# Mutating a helical minibinder against Mucor HPr

The target was the phosphocarrier protein HPr from Mucor: MLSQEVAITTPNGFKVRPVTKFIKTARSLKSDITLSCNGKTADSKSPSNLMALALTNGDVVTISVNGSDEEKNLKTMVELMKKLGGQ

The starting design was a 94-residue minibinder: SKKIEKALKRLVEFIESMGVSPEEDIEEAKKKVRKRLRSGVLSKKDMDRLTELLDDLVDKLAKAGAKNLSKKLKRLISMALFLVMVAEDVAAEN

Modelled complex:
């Protein structure tokens, strides 16, 4: 299992369209991917859990990847989150 | 707050107008919406409106600092998001 932190910097937060893109990418990978923020954890393939994180500007999210190709898949999800969360 | 209640009511009413009960099984709701999108009963414009209503609710919840969302509210948000994803899937088929 590998993990990396990403800061959310967009004033508009992590809204519906970014969340759908994140979920679609996460579902295409053969790793277990979870997000953690402020003591809450969400499976990246579950819309309800992701929306419930209510990620907003200033939040630091930990992305954790477990499975085959952990290093590659973590890099993919971190770069996507940076792009969707305002870098 | 009154703004959150209004946004929630609008989202629920719109979901109901799509022929979906907010309390029904999410997988059955997805099947209904997929069929209605393919037949043209529901349009891309309808699904864009769903997206706007969900974004509005989530924005208001975030601004109010809501941290402990009820199970019912989480379920509604999840259903709405899955329905938006169904619309994206159907659009990609063309």
């Amino acid at each position: 299992m590998l993990s990396q932190e990403v800061a959310i910097t967009t004033p508009n937060g992590f809204k519906v369209r970014p969340v759908t893109k994140f979920i679609k990418t996460a579902r295409s990978l053969k790793s277990d991917i979870t997000l953690s923020c402020n003591g809450k954890t969400a499976d990246s393939k579950s819309p309800s859990n992701l929306m419930a994180l209510a990620l907003t500007n200033g939040d630091v999210v930990t992305i954790s990847v477990n499975g085959s190709d952990e290093e590659k898949n973590l890099k993919t999800m971190v770069e996507l989150m940076k792009k969707l969360g305002g870098q | 707050s009154k703004k959150i209640e209004k946004a929630l009511k609008r989202l629920v009413e719109f979901i109901e107008s799509m022929g979906v009960s907010p309390e029904e099984d999410i997988e059955e709701a997805k099947k209904k919406v997929r069929k209605r999108l393919r037949s043209g009963v529901l349009s891309k414009k309808d699904m864009d409106r769903l997206t706007e209503l969900l974004d509005d609710l989530v924005d208001k919840l975030a601004k109010a600092g809501a941290k402990n969302l009820s199970k019912k509210l989480k379920r509604l948000i999840s259903m709405a998001l899955f329905l938006v994803m169904v619309a994206e899937d159907v659009a990609a088929e063309n």

The site was a mostly helical face of HPr, with a hydrophobic patch (V16, I23, P47, M51) bordered by basic residues (K15, R17, K24, R27). The binder covered it with helices 3 and 4. Its L54, V58, I77, L81 and M85 lay against the patch, while its D48 and E88 reached the charged rim. All structures and effects described here are predictions, and none rests on a binding measurement.

Each round mutated the parent sequence, meaning the best design up to that point. Mutations always refer to the binder.

## Round 1: V58I

Following V58I, the binder was predicted to bind about as strongly as before. V58, on helix 3, rested against the target's M51, and isoleucine did the same. The extra methylene found no new partner, and the parent sequence was kept.

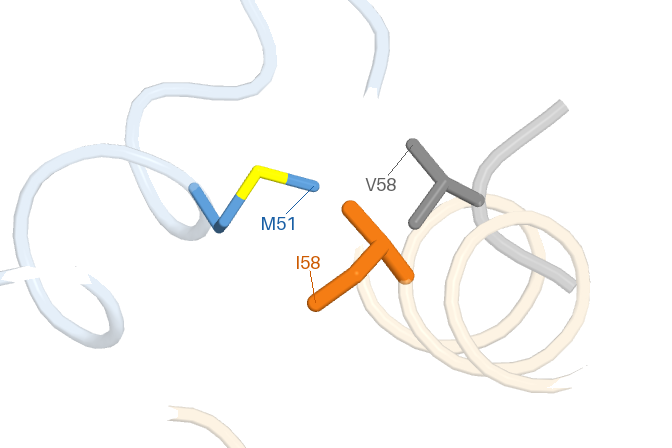
V58I beside the target's M51, with the old side chain gray, the new one orange and target residues blue. In every panel, a dashed line is a polar contact in that particular model; the text goes by what most predictions agree on, which may be fewer bonds.

## Round 2: L54Y+S78P+D89N

The L54Y+S78P+D89N variant was modelled as engaging the target about as strongly as the parent sequence did. On helix 3, Y54 kept the leucine's contact with the target's V16, reached K15 and hydrogen-bonded to the backbone of F14. On helix 4, P78 added the target's M51 to the serine's contact with S48, while position 89 still only grazed K24.

The binder also shifted on the target, and its D48 lost a salt bridge to R17. Gains and losses may have cancelled, and none of the mutations was kept.

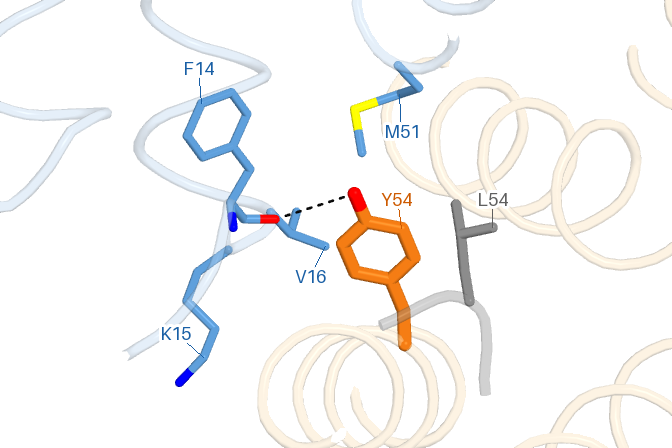
L54Y with the target's F14, K15, V16 and M51.

## Round 3: D55W

With D55W, predicted binding was far weaker. D55, on helix 3, had lain against the target's K15 and V16 and hydrogen-bonded to the V16 backbone. The variant could not be placed reliably on the target, so its contacts are unknown. A bulky indole probably could not replace a small carboxylate so close to the main chain. D55 stayed.

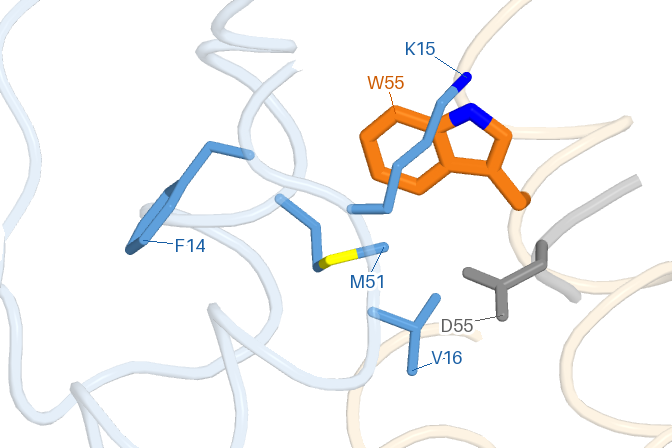
D55W with the target's F14, K15, V16 and M51.

## Round 4: F82Y+D89Y

Following F82Y+D89Y, computed binding was essentially unchanged. Y82, on helix 4, preserved the phenylalanine's contact with the target's P47 and also met R27, forming a hydrogen bond. Y89 had no stable partner where aspartate had brushed K24, and the binder's L81 lost the target's V19. The new hydrogen bond came with no net benefit, and the parent sequence stood.

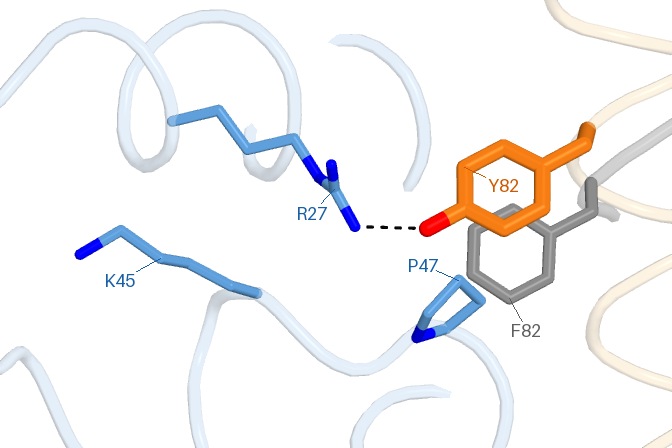
F82Y with the target's R27, K45 and P47.

## Round 5: D59E

The D59E variant was expected to engage the target about as well as the parent sequence. D59, on helix 3, made no lasting contact, and the longer glutamate just reached the target's K15. The charges were complementary, but so glancing an encounter was presumably worth little. The mutation was dropped.

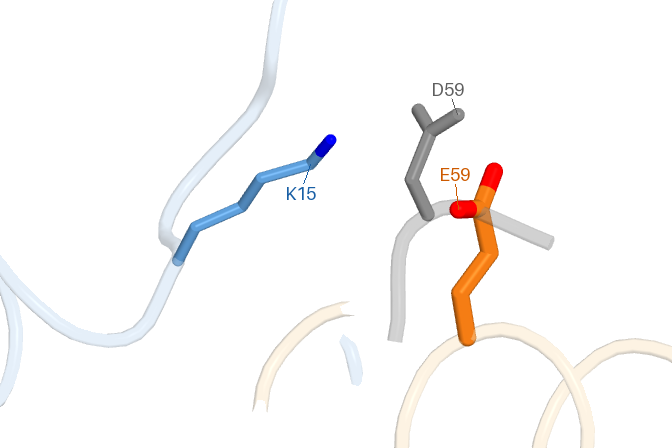
D59E near the target's K15.

## Round 6: I4V+T51V

With I4V+T51V, the binder appeared in the model to bind more tightly. Position 4, on helix 1, had no persistent target contact with either side chain. On helix 3, T51 had sat against the target's V16 and R17 and hydrogen-bonded to the arginine. Valine kept the packing and gave up the bond.

A methyl in place of a hydroxyl may better suit V16 and the aliphatic stem of R17, although an indirect effect of I4V cannot be excluded. Both mutations entered the parent sequence.

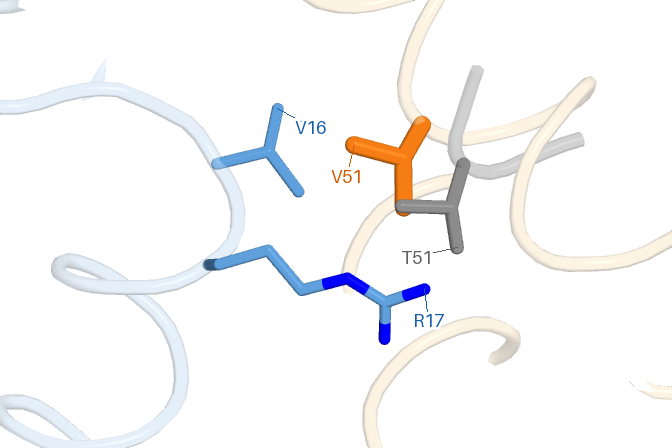
T51V with the target's V16 and R17.

## Round 7: I77M+S78F

Following I77M+S78F, the binder was predicted to bind more weakly. I77, on helix 4, had contacted the target's S48 and M51, whereas methionine only skimmed M51. F78 met P47, as the serine had in this parent, and the binder's L81 lost M51. Looser packing around that target methionine is a plausible cause, though either mutation could have produced it. The pair was discarded.

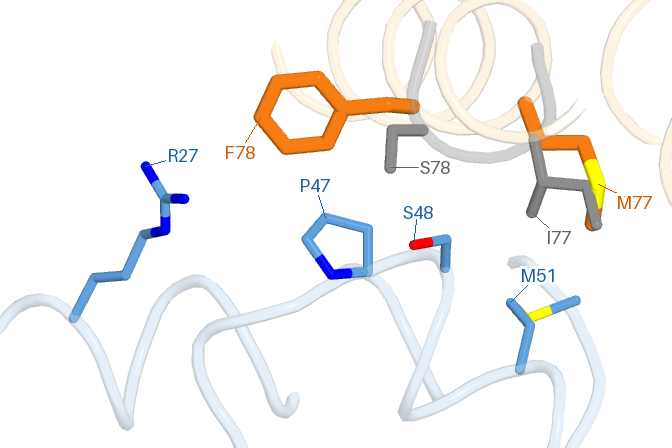
I77M+S78F with the target's R27, P47, S48 and M51.

## Round 8: V58R

The V58R variant was computed to engage the target more strongly than the parent sequence did. Arginine retained the valine's contact with the target's M51, extended to A54, and hydrogen-bonded to the backbone of F14 and L55, both in target loops. The binder's L54 also gained M51, while L81 and V84 lost contact with the target's V19 and V16, respectively.

Since isoleucine had made little difference here, the gain probably came from a long stem that could cover M51 while delivering hydrogen-bond donors to backbone carbonyls. V58R was carried forward.

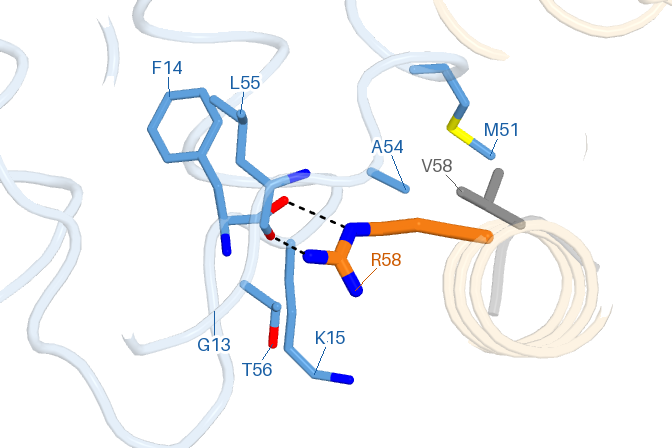
V58R with the target's G13, F14, K15, M51, A54, L55 and T56.

## Round 9: S78I+M85L

With S78I+M85L, the modelled complex was less tight. Both positions lie on helix 4. S78 had been hydrogen-bonding to the target's S48, and isoleucine replaced that bond with packing against S48 and M51. L85 kept the methionine's contacts with the target's T20, I23 and K24 and added P47.

Elsewhere, the binder's R58 lost its bond to the target's L55, and L54 slipped off M51. The added packing may have come at the expense of the fit of helix 3. Neither mutation was retained.

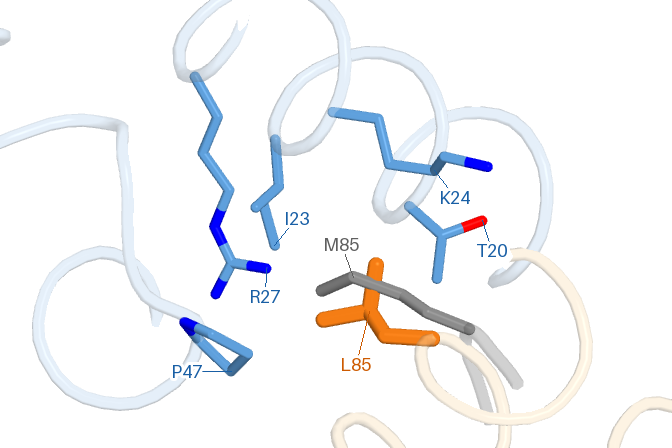
M85L with the target's T20, I23, K24, R27 and P47.

## Round 10: L81K+F82S

Following L81K+F82S, predicted binding fell sharply. On helix 4, L81 had sat among the target's V16, P47 and M51, and F82 against R27 and P47. No dependable arrangement of the complex emerged for the variant. Burying a lysine in the hydrophobic patch is the likeliest problem, but the aromatic ring was removed at the same time. The parent sequence remained.

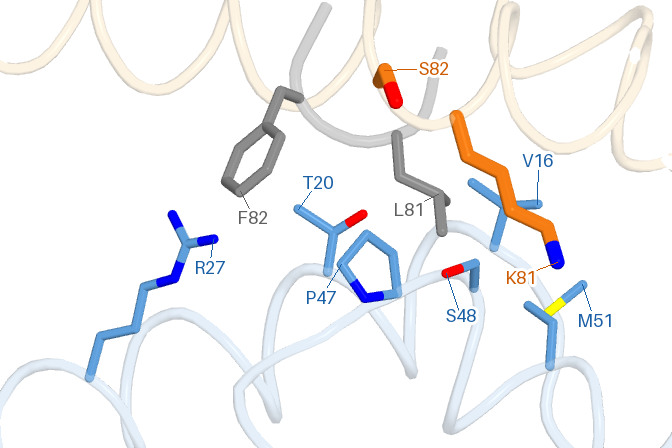
L81K+F82S with the target's V16, T20, R27, P47, S48 and M51.

## Round 11: D48A+V84E+E88L

The D48A+V84E+E88L variant was predicted to engage the target much as the parent sequence did. A48, on helix 3, gave up the salt bridge to the target's R17. On helix 4, L88 traded salt bridges to R17 and K24 and a hydrogen bond to T20 for packing against T20, K21 and K24.

E84, however, kept the valine's contact with T20 and formed its own bridge to R17. This suggests that the arginine's acidic partner could come from more than one position. The set was not adopted.

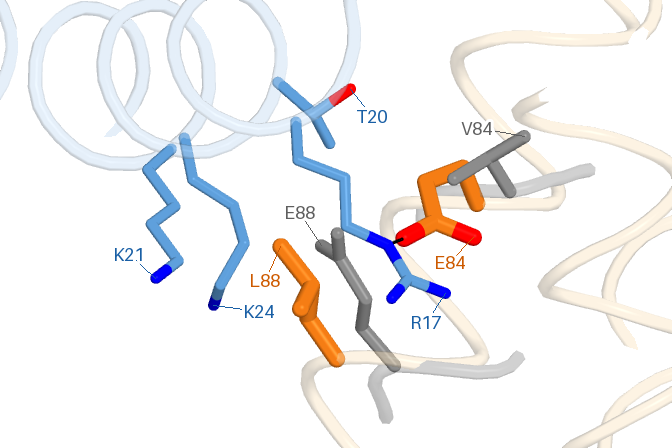
V84E+E88L with the target's R17, T20, K21 and K24.

## Round 12: L54N

With L54N, the binder appeared in the prediction to bind much less tightly. L54 had spanned the target's V16 and M51. Asparagine reached only V16, and the binder's I77 lost S48. The amide probably paid to shed its water without finding a polar partner, whereas the tyrosine in round 2 had offered both a broad nonpolar face and a hydrogen bond. Leucine was kept.

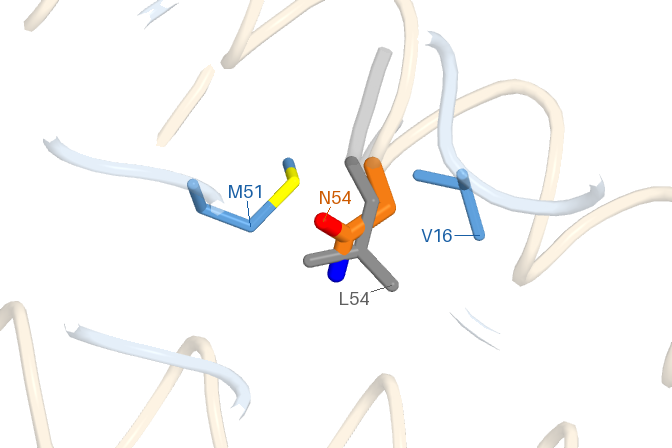
L54N with the target's V16 and M51.

## Round 13: K67R+E88D+D89N

Following K67R+E88D+D89N, computed binding weakened. Loop position 67 stayed in marginal contact with the target's K40. The shorter D88 kept the salt bridge to the target's R17 but lost the glutamate's bridge to K24 and hydrogen bond to T20. D89 had also bridged to K24 in this parent, and asparagine made only a hydrogen bond.

K24 was thus left without an acidic partner, and without the leucine packing that may have compensated in round 11. That could explain the decline. The mutations were set aside.

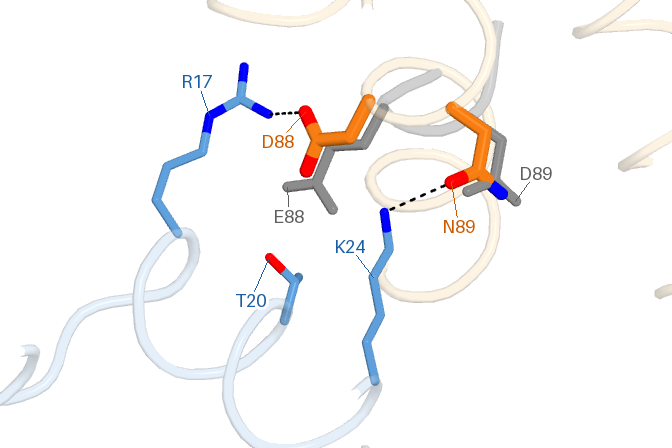
E88D+D89N with the target's R17, T20 and K24.

## Round 14: L54M+I77E

The L54M+I77E variant was modelled as engaging the target less strongly than the parent sequence did. M54 touched the target's V16 but no longer M51. E77 lost S48 and remained against M51, a poor neighbour for a carboxylate. The binder's R58 also lost its hydrogen bonds to the target backbone. Either mutation could have disturbed the fit around M51, and neither was kept.

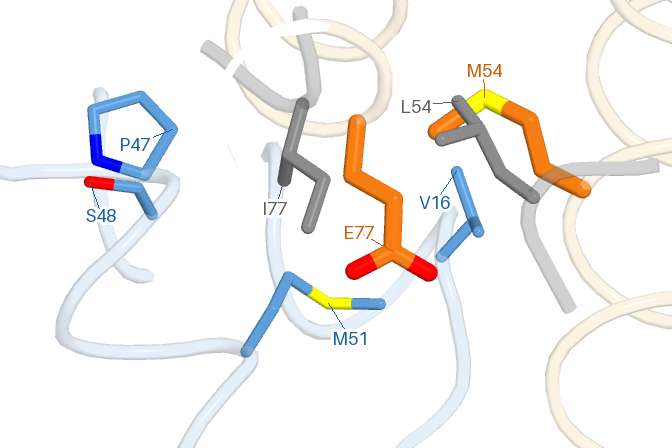
L54M+I77E with the target's V16, P47, S48 and M51.

## Round 15: I77Y+M85W

With I77Y+M85W, the binder was expected to bind less tightly. Y77 kept the target's M51 and exchanged S48 for P47, while W85 kept T20 and K24 and exchanged I23 for R27. The binder's L81 moved from V16 toward T20 and I23, and its L54 and R58 both lost M51. The larger rings may have pushed the binder out of its snug position. The parent sequence was unchanged.

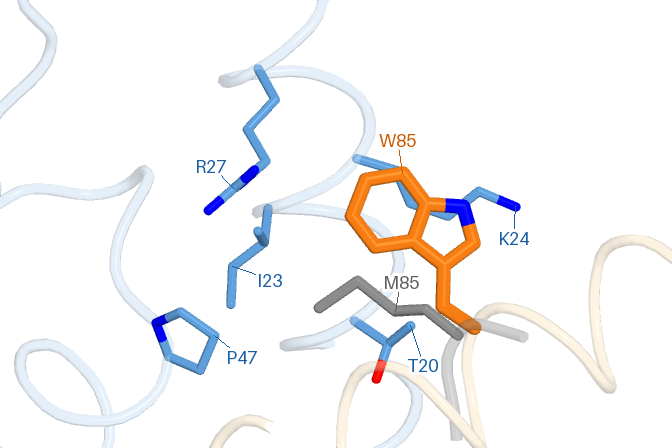
M85W with the target's T20, I23, K24, R27 and P47.

## Round 16: V51W+I77T

Following V51W+I77T, predicted affinity declined. W51 added the target's T20 to the valine's contacts with V16 and R17, but the binder's D48 lost its bridge to R17 and L81 lost V16. T77 kept the isoleucine's partners, S48 and M51, with a smaller and more polar side chain. Crowding near R17 and thinner cover for M51 are both possible causes. The pair was rejected.

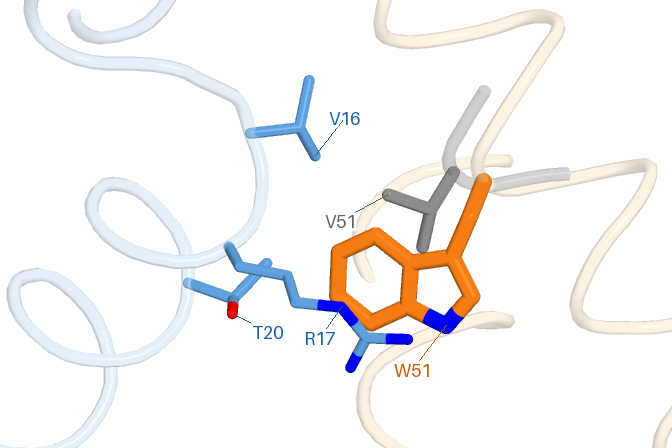
V51W with the target's V16, R17 and T20.

## Round 17: A66V+L73Q+F82E

The A66V+L73Q+F82E variant was predicted to engage the target far more strongly than the parent sequence did. E82 replaced the phenylalanine's packing against the target's R27 and P47 with a salt bridge to R27. In the binder's loop, V66 made a backbone hydrogen bond to the target's K40, which alanine had only brushed. Position 73, on helix 4, had no consistent target contact before or after.

The binder's D55 also gained a salt bridge to K15, and R58 moved a backbone hydrogen bond from the target's F14 to N12. Better charge pairing along the basic rim is an attractive explanation, but no mutation was tested alone. All three joined the parent sequence.

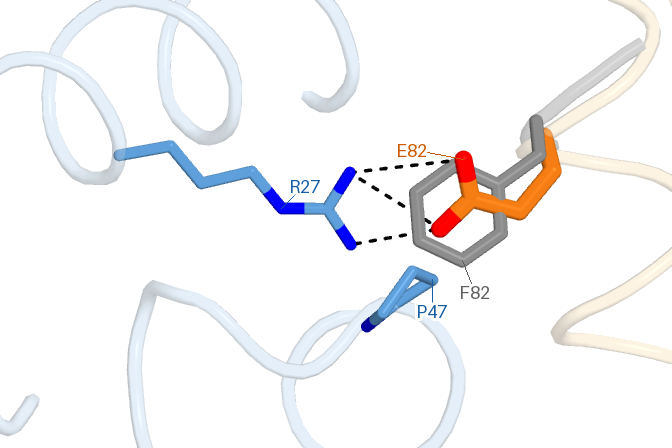
F82E with the target's R27 and P47.

## Round 18: D55S+L61F

With D55S+L61F, the computed complex was less tight. S55 lost the aspartate's salt bridge to the target's K15 and hydrogen bond to the V16 backbone, leaving only a faint contact with V16. Further along helix 3, F61 settled against the target's A52, where leucine had grazed M51 and A54.

The binder's D59 took over the bridge to K15, but its L54 and L57 lost M51. Together with round 3, this suggests that aspartate suited position 55 particularly well, although L61F may share the blame. Neither mutation was kept.

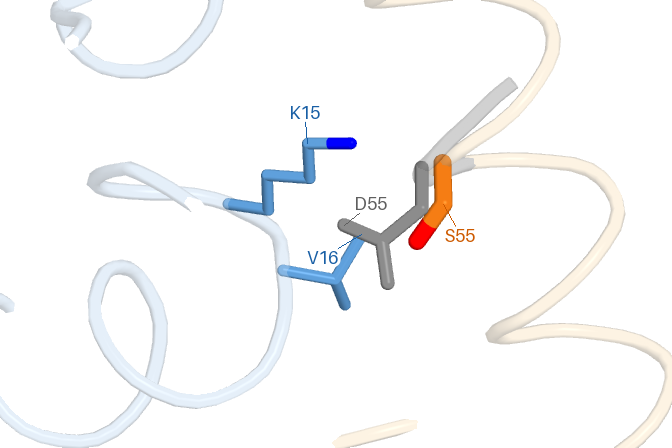
D55S with the target's K15 and V16.

## The final design

The best design came from round 17 and carried I4V+T51V+V58R+A66V+L73Q+F82E. It was predicted to bind far more strongly than the starting design, with a confidently modelled interface.

Its sequence was: SKKVEKALKRLVEFIESMGVSPEEDIEEAKKKVRKRLRSGVLSKKDMDRLVELLDDLRDKLAKAGVKNLSKKQKRLISMALELVMVAEDVAAEN

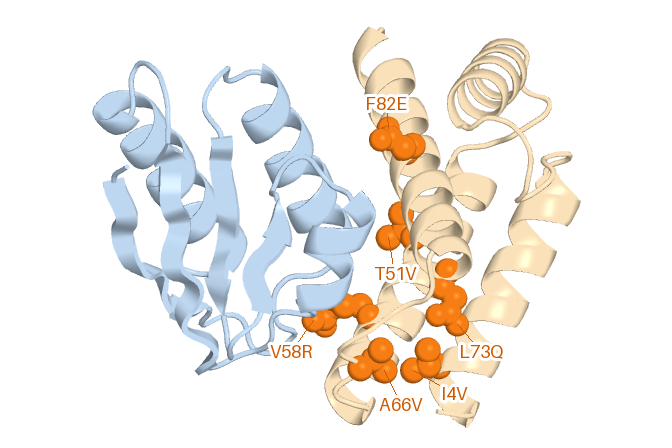
The whole final complex, with the target pale blue, the binder pale orange and side chains that differ from the start as orange spheres.

## What this target wants from a binder

The predictions favored a close aliphatic fit over the target's V16, I23, P47 and M51, supplied by the binder's V51, L54, L57, I77, L81 and M85. At the edge of that patch they favored R58, which covered M51 and hydrogen-bonded to the target's loop backbone. The binder's small S78 sat against the target's S48, and its V66 bonded to K40 through the backbone.

Around the rim, the predictions favored acidic binder residues facing basic target ones: D55 at K15, D48 and E88 at R17, E88 and D89 at K24, and E82 at R27. D55, which also bonded to the V16 backbone, looked hard to replace, whereas the partners of R17 could be rearranged.

The clearest substitutions to avoid were asparagine at binder position 54 and tryptophan at 55. Evidence from combined mutations also argued against charge at 77 or 81, large aromatics at 51, 77, 78 or 85, and stripping K24 of its salt bridges without compensation. Extra contacts tended not to improve predicted binding when they came with looser packing around the target's V16 and M51.